User: I have a Fv antibody design against FliT, a flagellar protein, here from Ectothiorhodospiraceae.
Target sequence: MPLPRDEAMLEAAIELEHLARRRLELARSERWDELVASETRRGELARAIDPSSVHAPDLQQALVTRLRRITDMDDQLRPLLEGRLEELGRTLLDARKGAAGNRAYQRFRGD
Starting design: VH: EVQLQESGPGLVKPSQSLSLTCTVTGYSITSDGDWNWLRQLPGNKLEWMGYISFSGETSYNPSLKRRISITRDTSKNQFFLQLNSVTTEDTATYYCARDDSDHYPIMAYWGQGTSVTVSS VL: DIQMTQTTSSLSASLGDRVTISCRASQDIINFLNWYQQKPDGTVKLLIYYSSRLHSGVPSRFSGSGSGTDYSLTISNLDQDDIATYFCQQSSSEPYTFGGGTKLEIK
How does it sit?

Model: Everything here, structures and outcomes alike, is computed; no assay has measured any of it. Residues are numbered sequentially along each chain. The model places the antibody across FliT's helices. Heavy-chain CDR-H1 and CDR-H2 meet a charged stretch: D34 pairs with the target's R21, D32 with its R22 and E57 with its R28, while S53 and S55 hydrogen-bond to its E25. CDR-H3 reaches the target's E15 and H18. The light chain covers the other end, with F32 against the target's E11 and I14, and Y50 on E11.

User: Take heavy-chain Y104N in CDR-H3 together with light-chain Y96D in CDR-L3. What happens?

Model: Both tyrosines only graze the target's H18. The design scores far below the parent sequence, which stays in place. The model finds no dependable arrangement, so there are no new contacts to read. Losing two aromatic rings at the centre of the interface may be part of the reason.

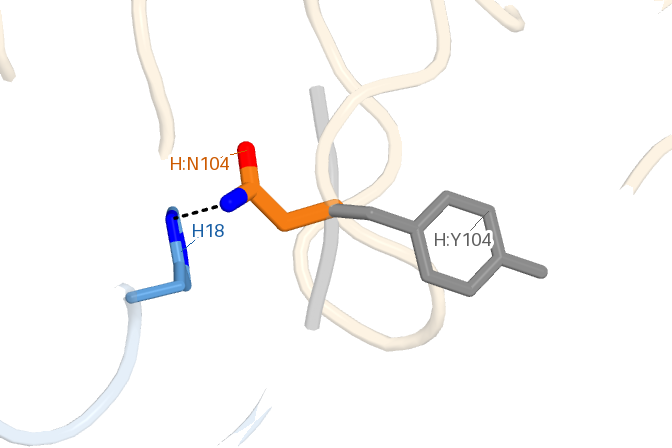
Close-up of heavy-chain Y104N, old side chain in gray, new one in orange, and the target's H18 in blue. Each close-up shows one of several predicted models, with close polar atoms joined by dashes; the text follows the consensus of the predictions, so the two can differ.

User: What about heavy-chain S31T in CDR-H1 with S55T in CDR-H2?

Model: S31 hydrogen-bonds through its backbone to the target's R31, and S55 bonds to and touches E25. Predicted affinity falls by a wide margin, and the parent sequence is kept. Again the modelled complex is not reliable enough to show contacts. Threonine is only slightly larger than serine, so crowding is a possible reason, not an established one.

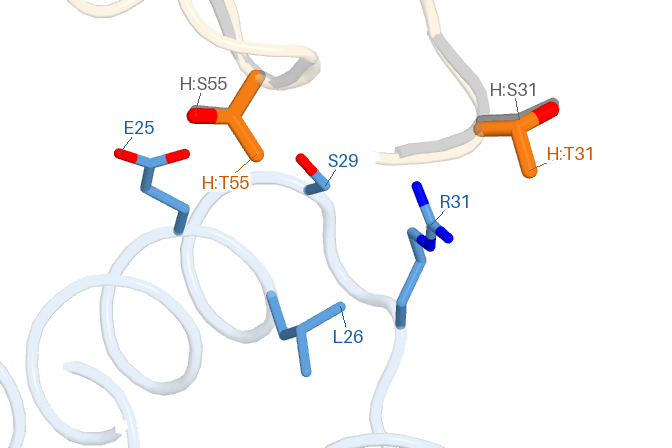
Heavy-chain S55T and S31T laid onto the earlier design's pose, with the target's E25, L26, S29 and R31.

User: Now the light chain: F32L in CDR-L1 and S92M in CDR-L3.

Model: F32 lies against the target's E11 and I14; S92 offers a backbone hydrogen bond to R66. This design ranks higher and becomes the parent sequence. L32 keeps I14 but gives up E11, and M92 keeps the backbone bond. The whole pose shifts: heavy-chain Y104 now rests on the target's H18, while heavy-chain D102 loses its salt bridge with R22. The contacts go both ways and don't clearly explain the gain.

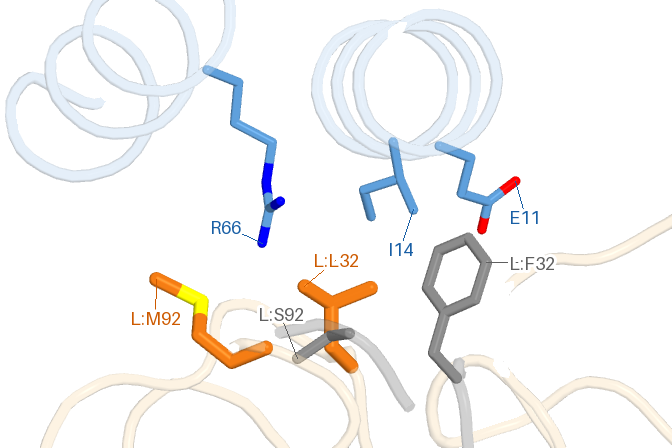
Close-up of light-chain F32L and S92M, with the target's E11, I14 and R66.

User: Next, heavy-chain D34H in CDR-H1 and light-chain Y50E in CDR-L2?

Model: D34 forms a salt bridge with the target's R21, and Y50 sits against E11. The design ranks far lower, so neither replacement is kept. No trustworthy pose emerges. Charge offers a likely reason: D34H removes the acid facing an arginine, and Y50E puts an acid beside another acid.

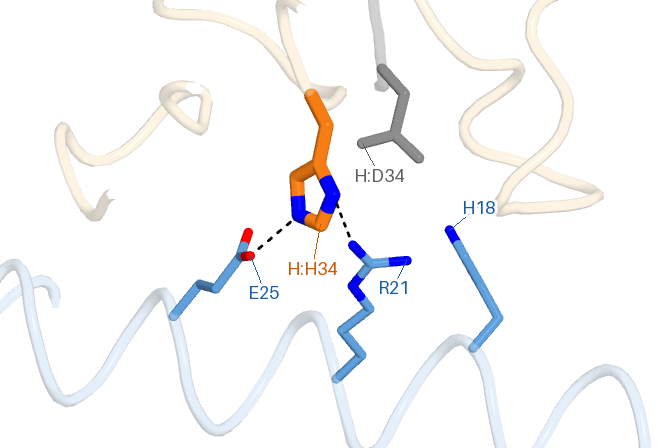
Close-up of heavy-chain D34H, with the target's H18, R21 and E25.

User: And heavy-chain E57R in CDR-H2 with D102N in CDR-H3?

Model: E57 pairs with the target's R28 and also touches E25; D102 has only a glancing contact with E15. The outcome is a large drop in predicted affinity, and the parent sequence stands. R57 still touches E25 but now brings its positive charge close to R28, while N102 sits much as D102 did. Swapping attraction for repulsion at R28 probably contributes, though the pair is not separated.

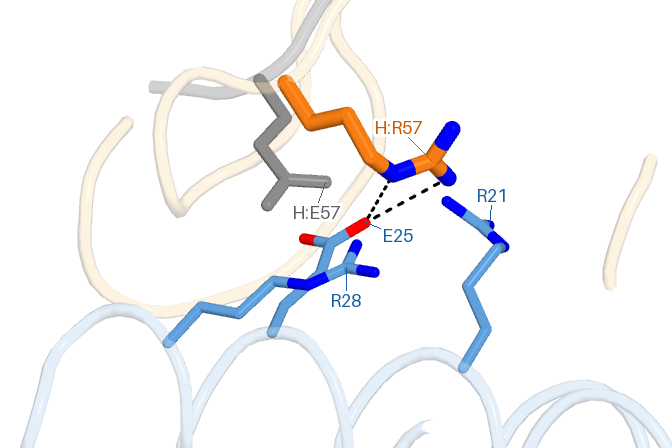
Close-up of heavy-chain E57R, with the target's R21, E25 and R28.

User: Staying in CDR-H3, how do heavy-chain S101D and H103P do?

Model: S101 has no steady contact, and H103 merely brushes the target's E15. The design scores above the parent sequence and replaces it. D101 hydrogen-bonds to H18 and forms a salt bridge with R22, while P103 rests against E15 and H18. Heavy-chain D32 loses its own pairing with R22, so D101 seems to take over that role. An acid facing an arginine is a sensible source of the gain, but P103 may share in it.

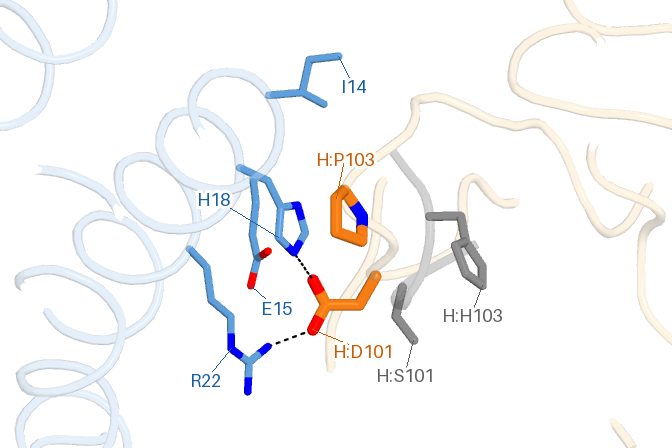
Heavy-chain H103P and S101D, the old binder laid onto the new pose, with the target's I14, E15, H18 and R22.

User: Then heavy-chain D102N and P105K, also in CDR-H3?

Model: D102 makes a backbone hydrogen bond to the target's H18; P105 touches nothing steadily. This design ranks higher, and both replacements are carried forward. N102 keeps the bond, as a backbone contact can survive a side-chain change. K105 ends up near R21, a like charge that should not help by itself. Heavy-chain P103 also gains contact with the target's I14 as Y104 loses it. The contacts leave the improvement largely unexplained.

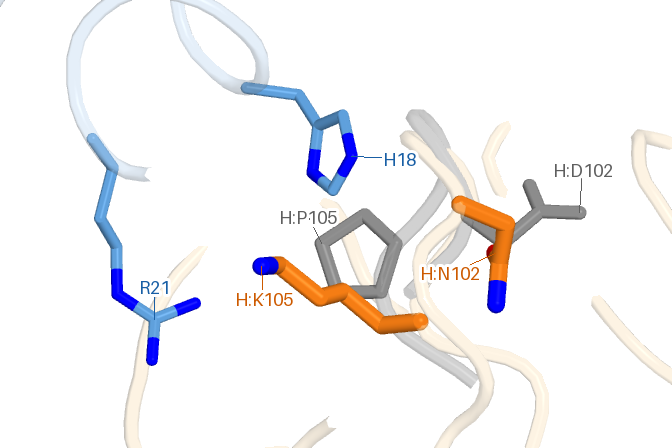
Close-up of heavy-chain D102N and P105K, with the target's H18 and R21.

User: Try an aspartate in each CDR2: heavy-chain S53D and light-chain R53D.

Model: Heavy-chain S53 hydrogen-bonds to the target's E25, and light-chain R53 forms a salt bridge with E11. The design lands far below the parent sequence, which remains. The model cannot settle on a pose. Both aspartates would face a glutamate, so repulsion is the likely problem.

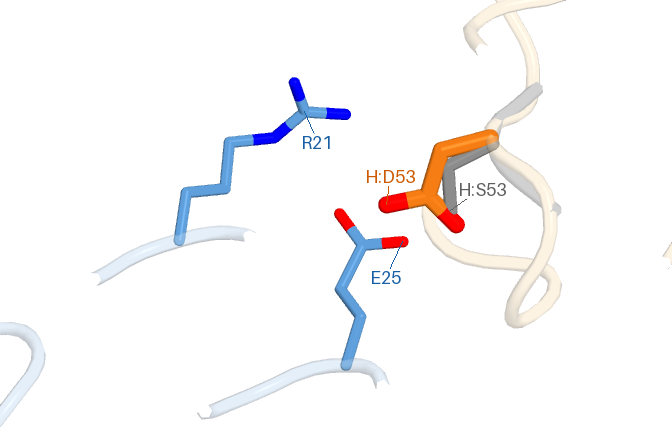
Heavy-chain S53D laid onto the earlier design's pose, with the target's R21 and E25.

User: A larger set, all heavy-chain: S55K and E57D in CDR-H2, D101Q and P103T in CDR-H3.

Model: All four positions are in use. S55 bonds to the target's E25, E57 pairs with R28, D101 holds H18 and R22, and P103 covers I14, E15 and H18. Predicted affinity falls steeply, and the set is dropped. With no reliable pose, blame can't be divided. One plausible factor is that Q101 has no charge to pair with R22.

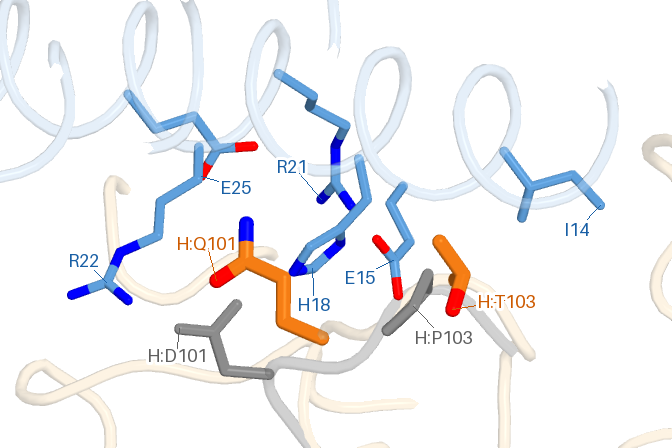
Heavy-chain P103T and D101Q laid onto the earlier design's pose, with the target's I14, E15, H18, R21, R22 and E25.

User: Another four: heavy-chain D99L and D100G in CDR-H3, light-chain H55Q in CDR-L2 and M92D in CDR-L3.

Model: D99, D100 and H55 have no steady contact, and M92 only skims the target's R66 and R69. The design scores above the parent sequence and takes its place. L99, G100 and Q55 still touch nothing steadily. D92 makes backbone hydrogen bonds to R66 and R69 and adds a salt bridge with R66. Its negative charge beside two arginines is the clearest candidate for the gain, though the other three may matter too.

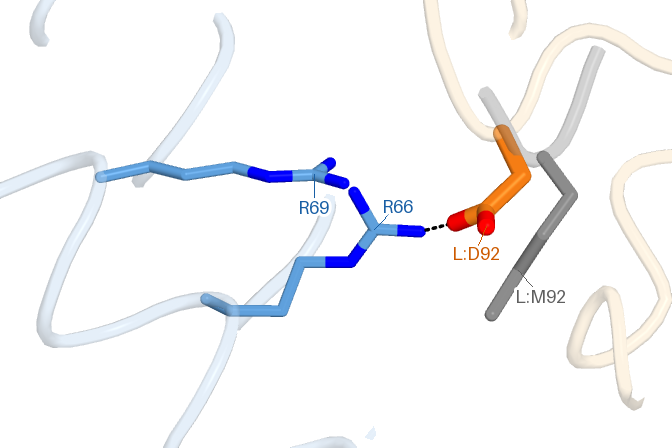
Close-up of light-chain M92D, with the target's R66 and R69.

User: What do heavy-chain N102A and Y104W do in CDR-H3?

Model: N102 holds the target's H18 through its backbone, and Y104 hydrogen-bonds to E11. This design ranks lower, so the parent sequence is retained. W104 lies against E11 and I14 but no longer makes the hydrogen bond, and A102 hardly meets H18. Light-chain D92 also loses its backbone bond to R66. More aromatic surface does not appear to make up for the lost polar contacts.

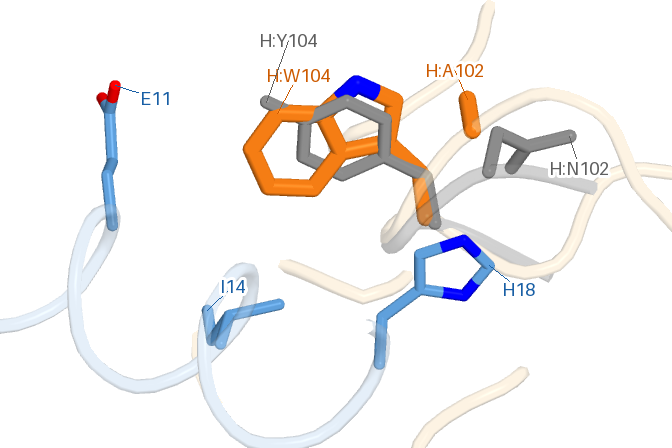
Close-up of heavy-chain Y104W and N102A, with the target's E11, I14 and H18.

User: And heavy-chain S55Y in CDR-H2 with Y104R in CDR-H3?

Model: S55 bonds to and touches the target's E25; Y104 bonds to E11. The result is far below the parent sequence, which carries on unchanged. No dependable pose comes out. Tyrosine is much bulkier than serine, so crowding at position 55 is a reasonable guess, but the arginine at 104 could be equally to blame.

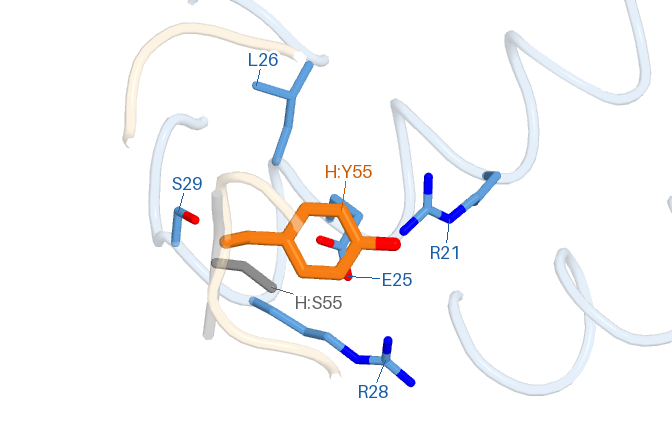
Heavy-chain S55Y laid onto the earlier design's pose, with the target's R21, E25, L26, R28 and S29.

User: On the light chain, Y50W in CDR-L2 and D92P in CDR-L3?

Model: Y50 rests on the target's E11 and I14, while D92 holds R66 and R69. The design scores below the parent sequence, and neither replacement is adopted. W50 touches the same two residues as Y50. P92 is left with only faint contact with the arginines. The lost charge and hydrogen bonds at 92 fit the drop better than the ring swap does, though the two are not tested apart.

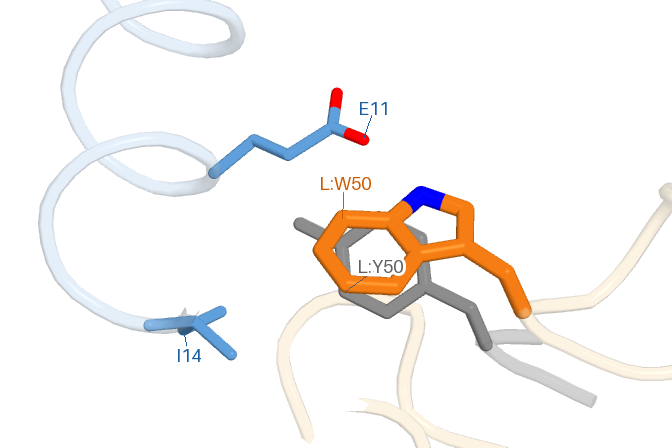
Close-up of light-chain Y50W, with the target's E11 and I14.

User: How about heavy-chain Y104Q in CDR-H3 with light-chain R53P in CDR-L2?

Model: Both old residues serve the target's E11, Y104 by a hydrogen bond and R53 by a salt bridge. Predicted affinity falls sharply, and the parent sequence stays. Q104 turns to E15 instead, and P53 has no steady contact. Heavy-chain D101 also loses its bond to H18. Leaving E11 without either partner probably hurts.

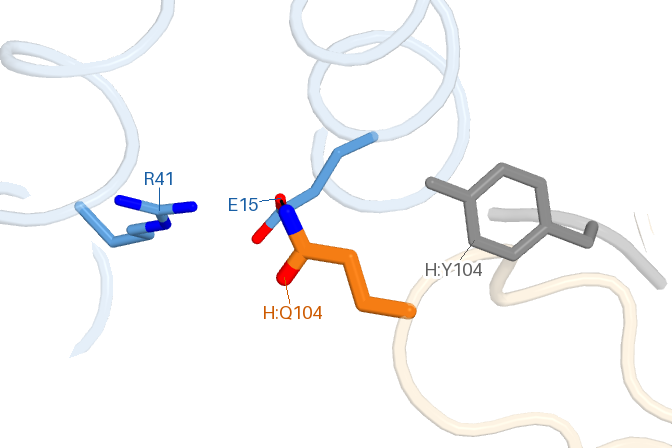
Heavy-chain Y104Q, the old binder laid onto the new pose, with the target's E15 and R41.

User: Two lysines in CDR-H2: heavy-chain F54K and E57K?

Model: F54 covers the target's E25 and L26, and E57 lies against R28. The design ranks far lower and is not carried forward. The antibody moves to a different pose in which neither lysine has a steady contact. The pair removes an aromatic ring and reverses the charge facing R28, which likely weakens this way of docking.

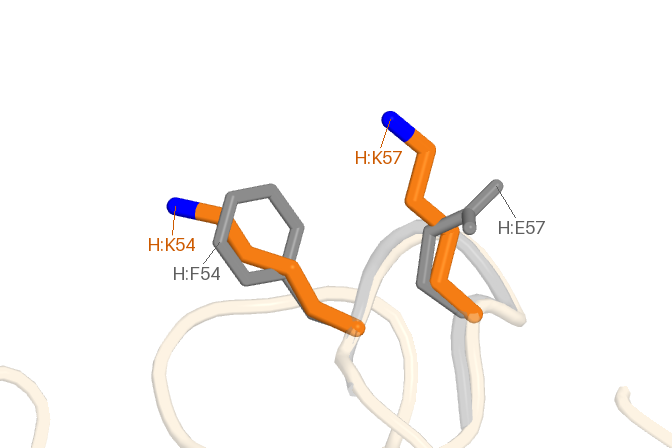
Heavy-chain F54K and E57K, the old binder laid onto the new pose, with no target residue close enough to be drawn.

User: And a bigger ring there: heavy-chain F54W with S53T?

Model: F54 touches the target's E25 and L26, beside S53's hydrogen bond to E25. Even so, the design scores below the parent sequence, which holds its place. W54 gains contacts: a hydrogen bond to E25 and surface against S29 and R31. T53 keeps its bond. However, heavy-chain T30 and S31 lose their backbone bonds to the target's R31. The larger ring may displace CDR-H1, costing more than it brings.

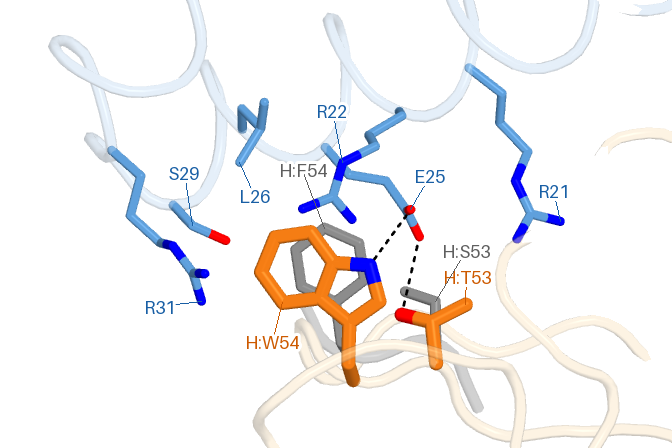
Close-up of heavy-chain F54W and S53T, with the target's R21, R22, E25, L26, S29 and R31.

User: Four at once: heavy-chain L99D and P103I in CDR-H3, light-chain L32F in CDR-L1 and D92N in CDR-L3.

Model: L99 is idle. P103 covers the target's I14, E15 and H18, light-chain L32 touches I14, and D92 holds R66 and R69. The design falls far below the parent sequence, so all four are discarded. I103 loses I14, F32 regains E11, and N92 keeps hydrogen bonds to R66 but not the salt bridge. Heavy-chain D101 and N102 both let go of H18. The missing charge at 92 may contribute, but the set can't be untangled.

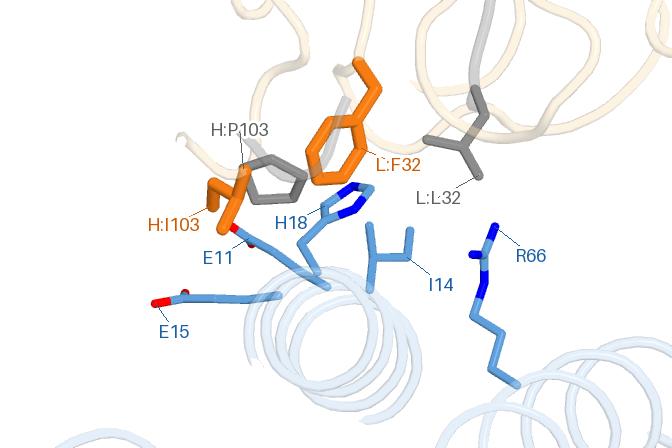
Close-up of heavy-chain P103I and light-chain L32F, with the target's E11, I14, E15, H18 and R66.

User: What if CDR-H2 carries two acids, heavy-chain S53E and S55D?

Model: Both serines hydrogen-bond to the target's E25. The design ranks far below the parent sequence, which is kept. The antibody docks differently, and neither acid finds a steady contact. Repulsion from E25 is the probable reason.

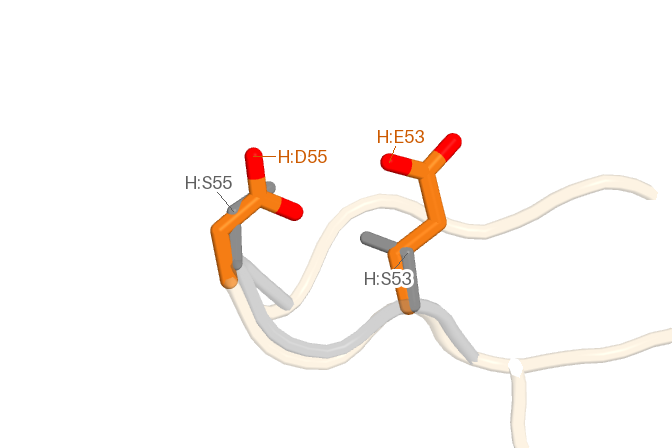
Heavy-chain S55D and S53E, the old binder laid onto the new pose, with no target residue close enough to be drawn.

User: So which design leads overall?

Model: The one that brings in light-chain M92D, along with heavy-chain D99L and D100G and light-chain H55Q. It also carries heavy-chain S101D, D102N, H103P and P105K, and light-chain F32L. It scores far above the starting design, and its modelled interface is confident, though whether it truly binds is unknown.
Best design: VH: EVQLQESGPGLVKPSQSLSLTCTVTGYSITSDGDWNWLRQLPGNKLEWMGYISFSGETSYNPSLKRRISITRDTSKNQFFLQLNSVTTEDTATYYCARLGDNPYKIMAYWGQGTSVTVSS VL: DIQMTQTTSSLSASLGDRVTISCRASQDIINLLNWYQQKPDGTVKLLIYYSSRLQSGVPSRFSGSGSGTDYSLTISNLDQDDIATYFCQQSDSEPYTFGGGTKLEIK

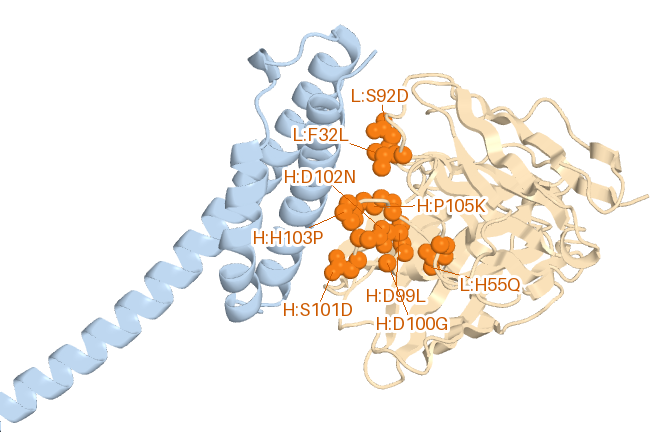
The whole final complex, target in pale blue and binder in pale orange, with the side chains that differ from the start shown as orange spheres.

User: What does this target want from a binder?

Model: The predictions favor matching FliT's alternating charges. Its arginines want acids: heavy-chain D34 for R21, D101 for R22 and E57 for R28, and light-chain D92 for R66. Designs that lose or reverse these charges all rank lower, though always alongside other replacements.

Its glutamates want neutral or basic partners. Heavy-chain S53 and S55 suit E25. Every replacement tried at either position ranks lower, with acids among the large drops, so small, uncharged side chains look safest. Light-chain R53 and heavy-chain Y104 suit E11; asparagine, glutamine, arginine and tryptophan at 104 all come out lower, again never tested alone.

Between the charges, modest greasy or aromatic surface helps: heavy-chain F54 over L26, P103 by I14 and H18, and light-chain I30, L32 and Y50 around I14. Bigger is not reliably better, as the tryptophan designs at heavy-chain 54 and 104 and light-chain 50 all rank lower.

What to avoid is acids facing E11 or E25, bases facing R28, and bulk at heavy-chain 55. The gains that came with K105 and with the contact-free changes at heavy-chain 99 and 100 remain unexplained, so they are weaker guides.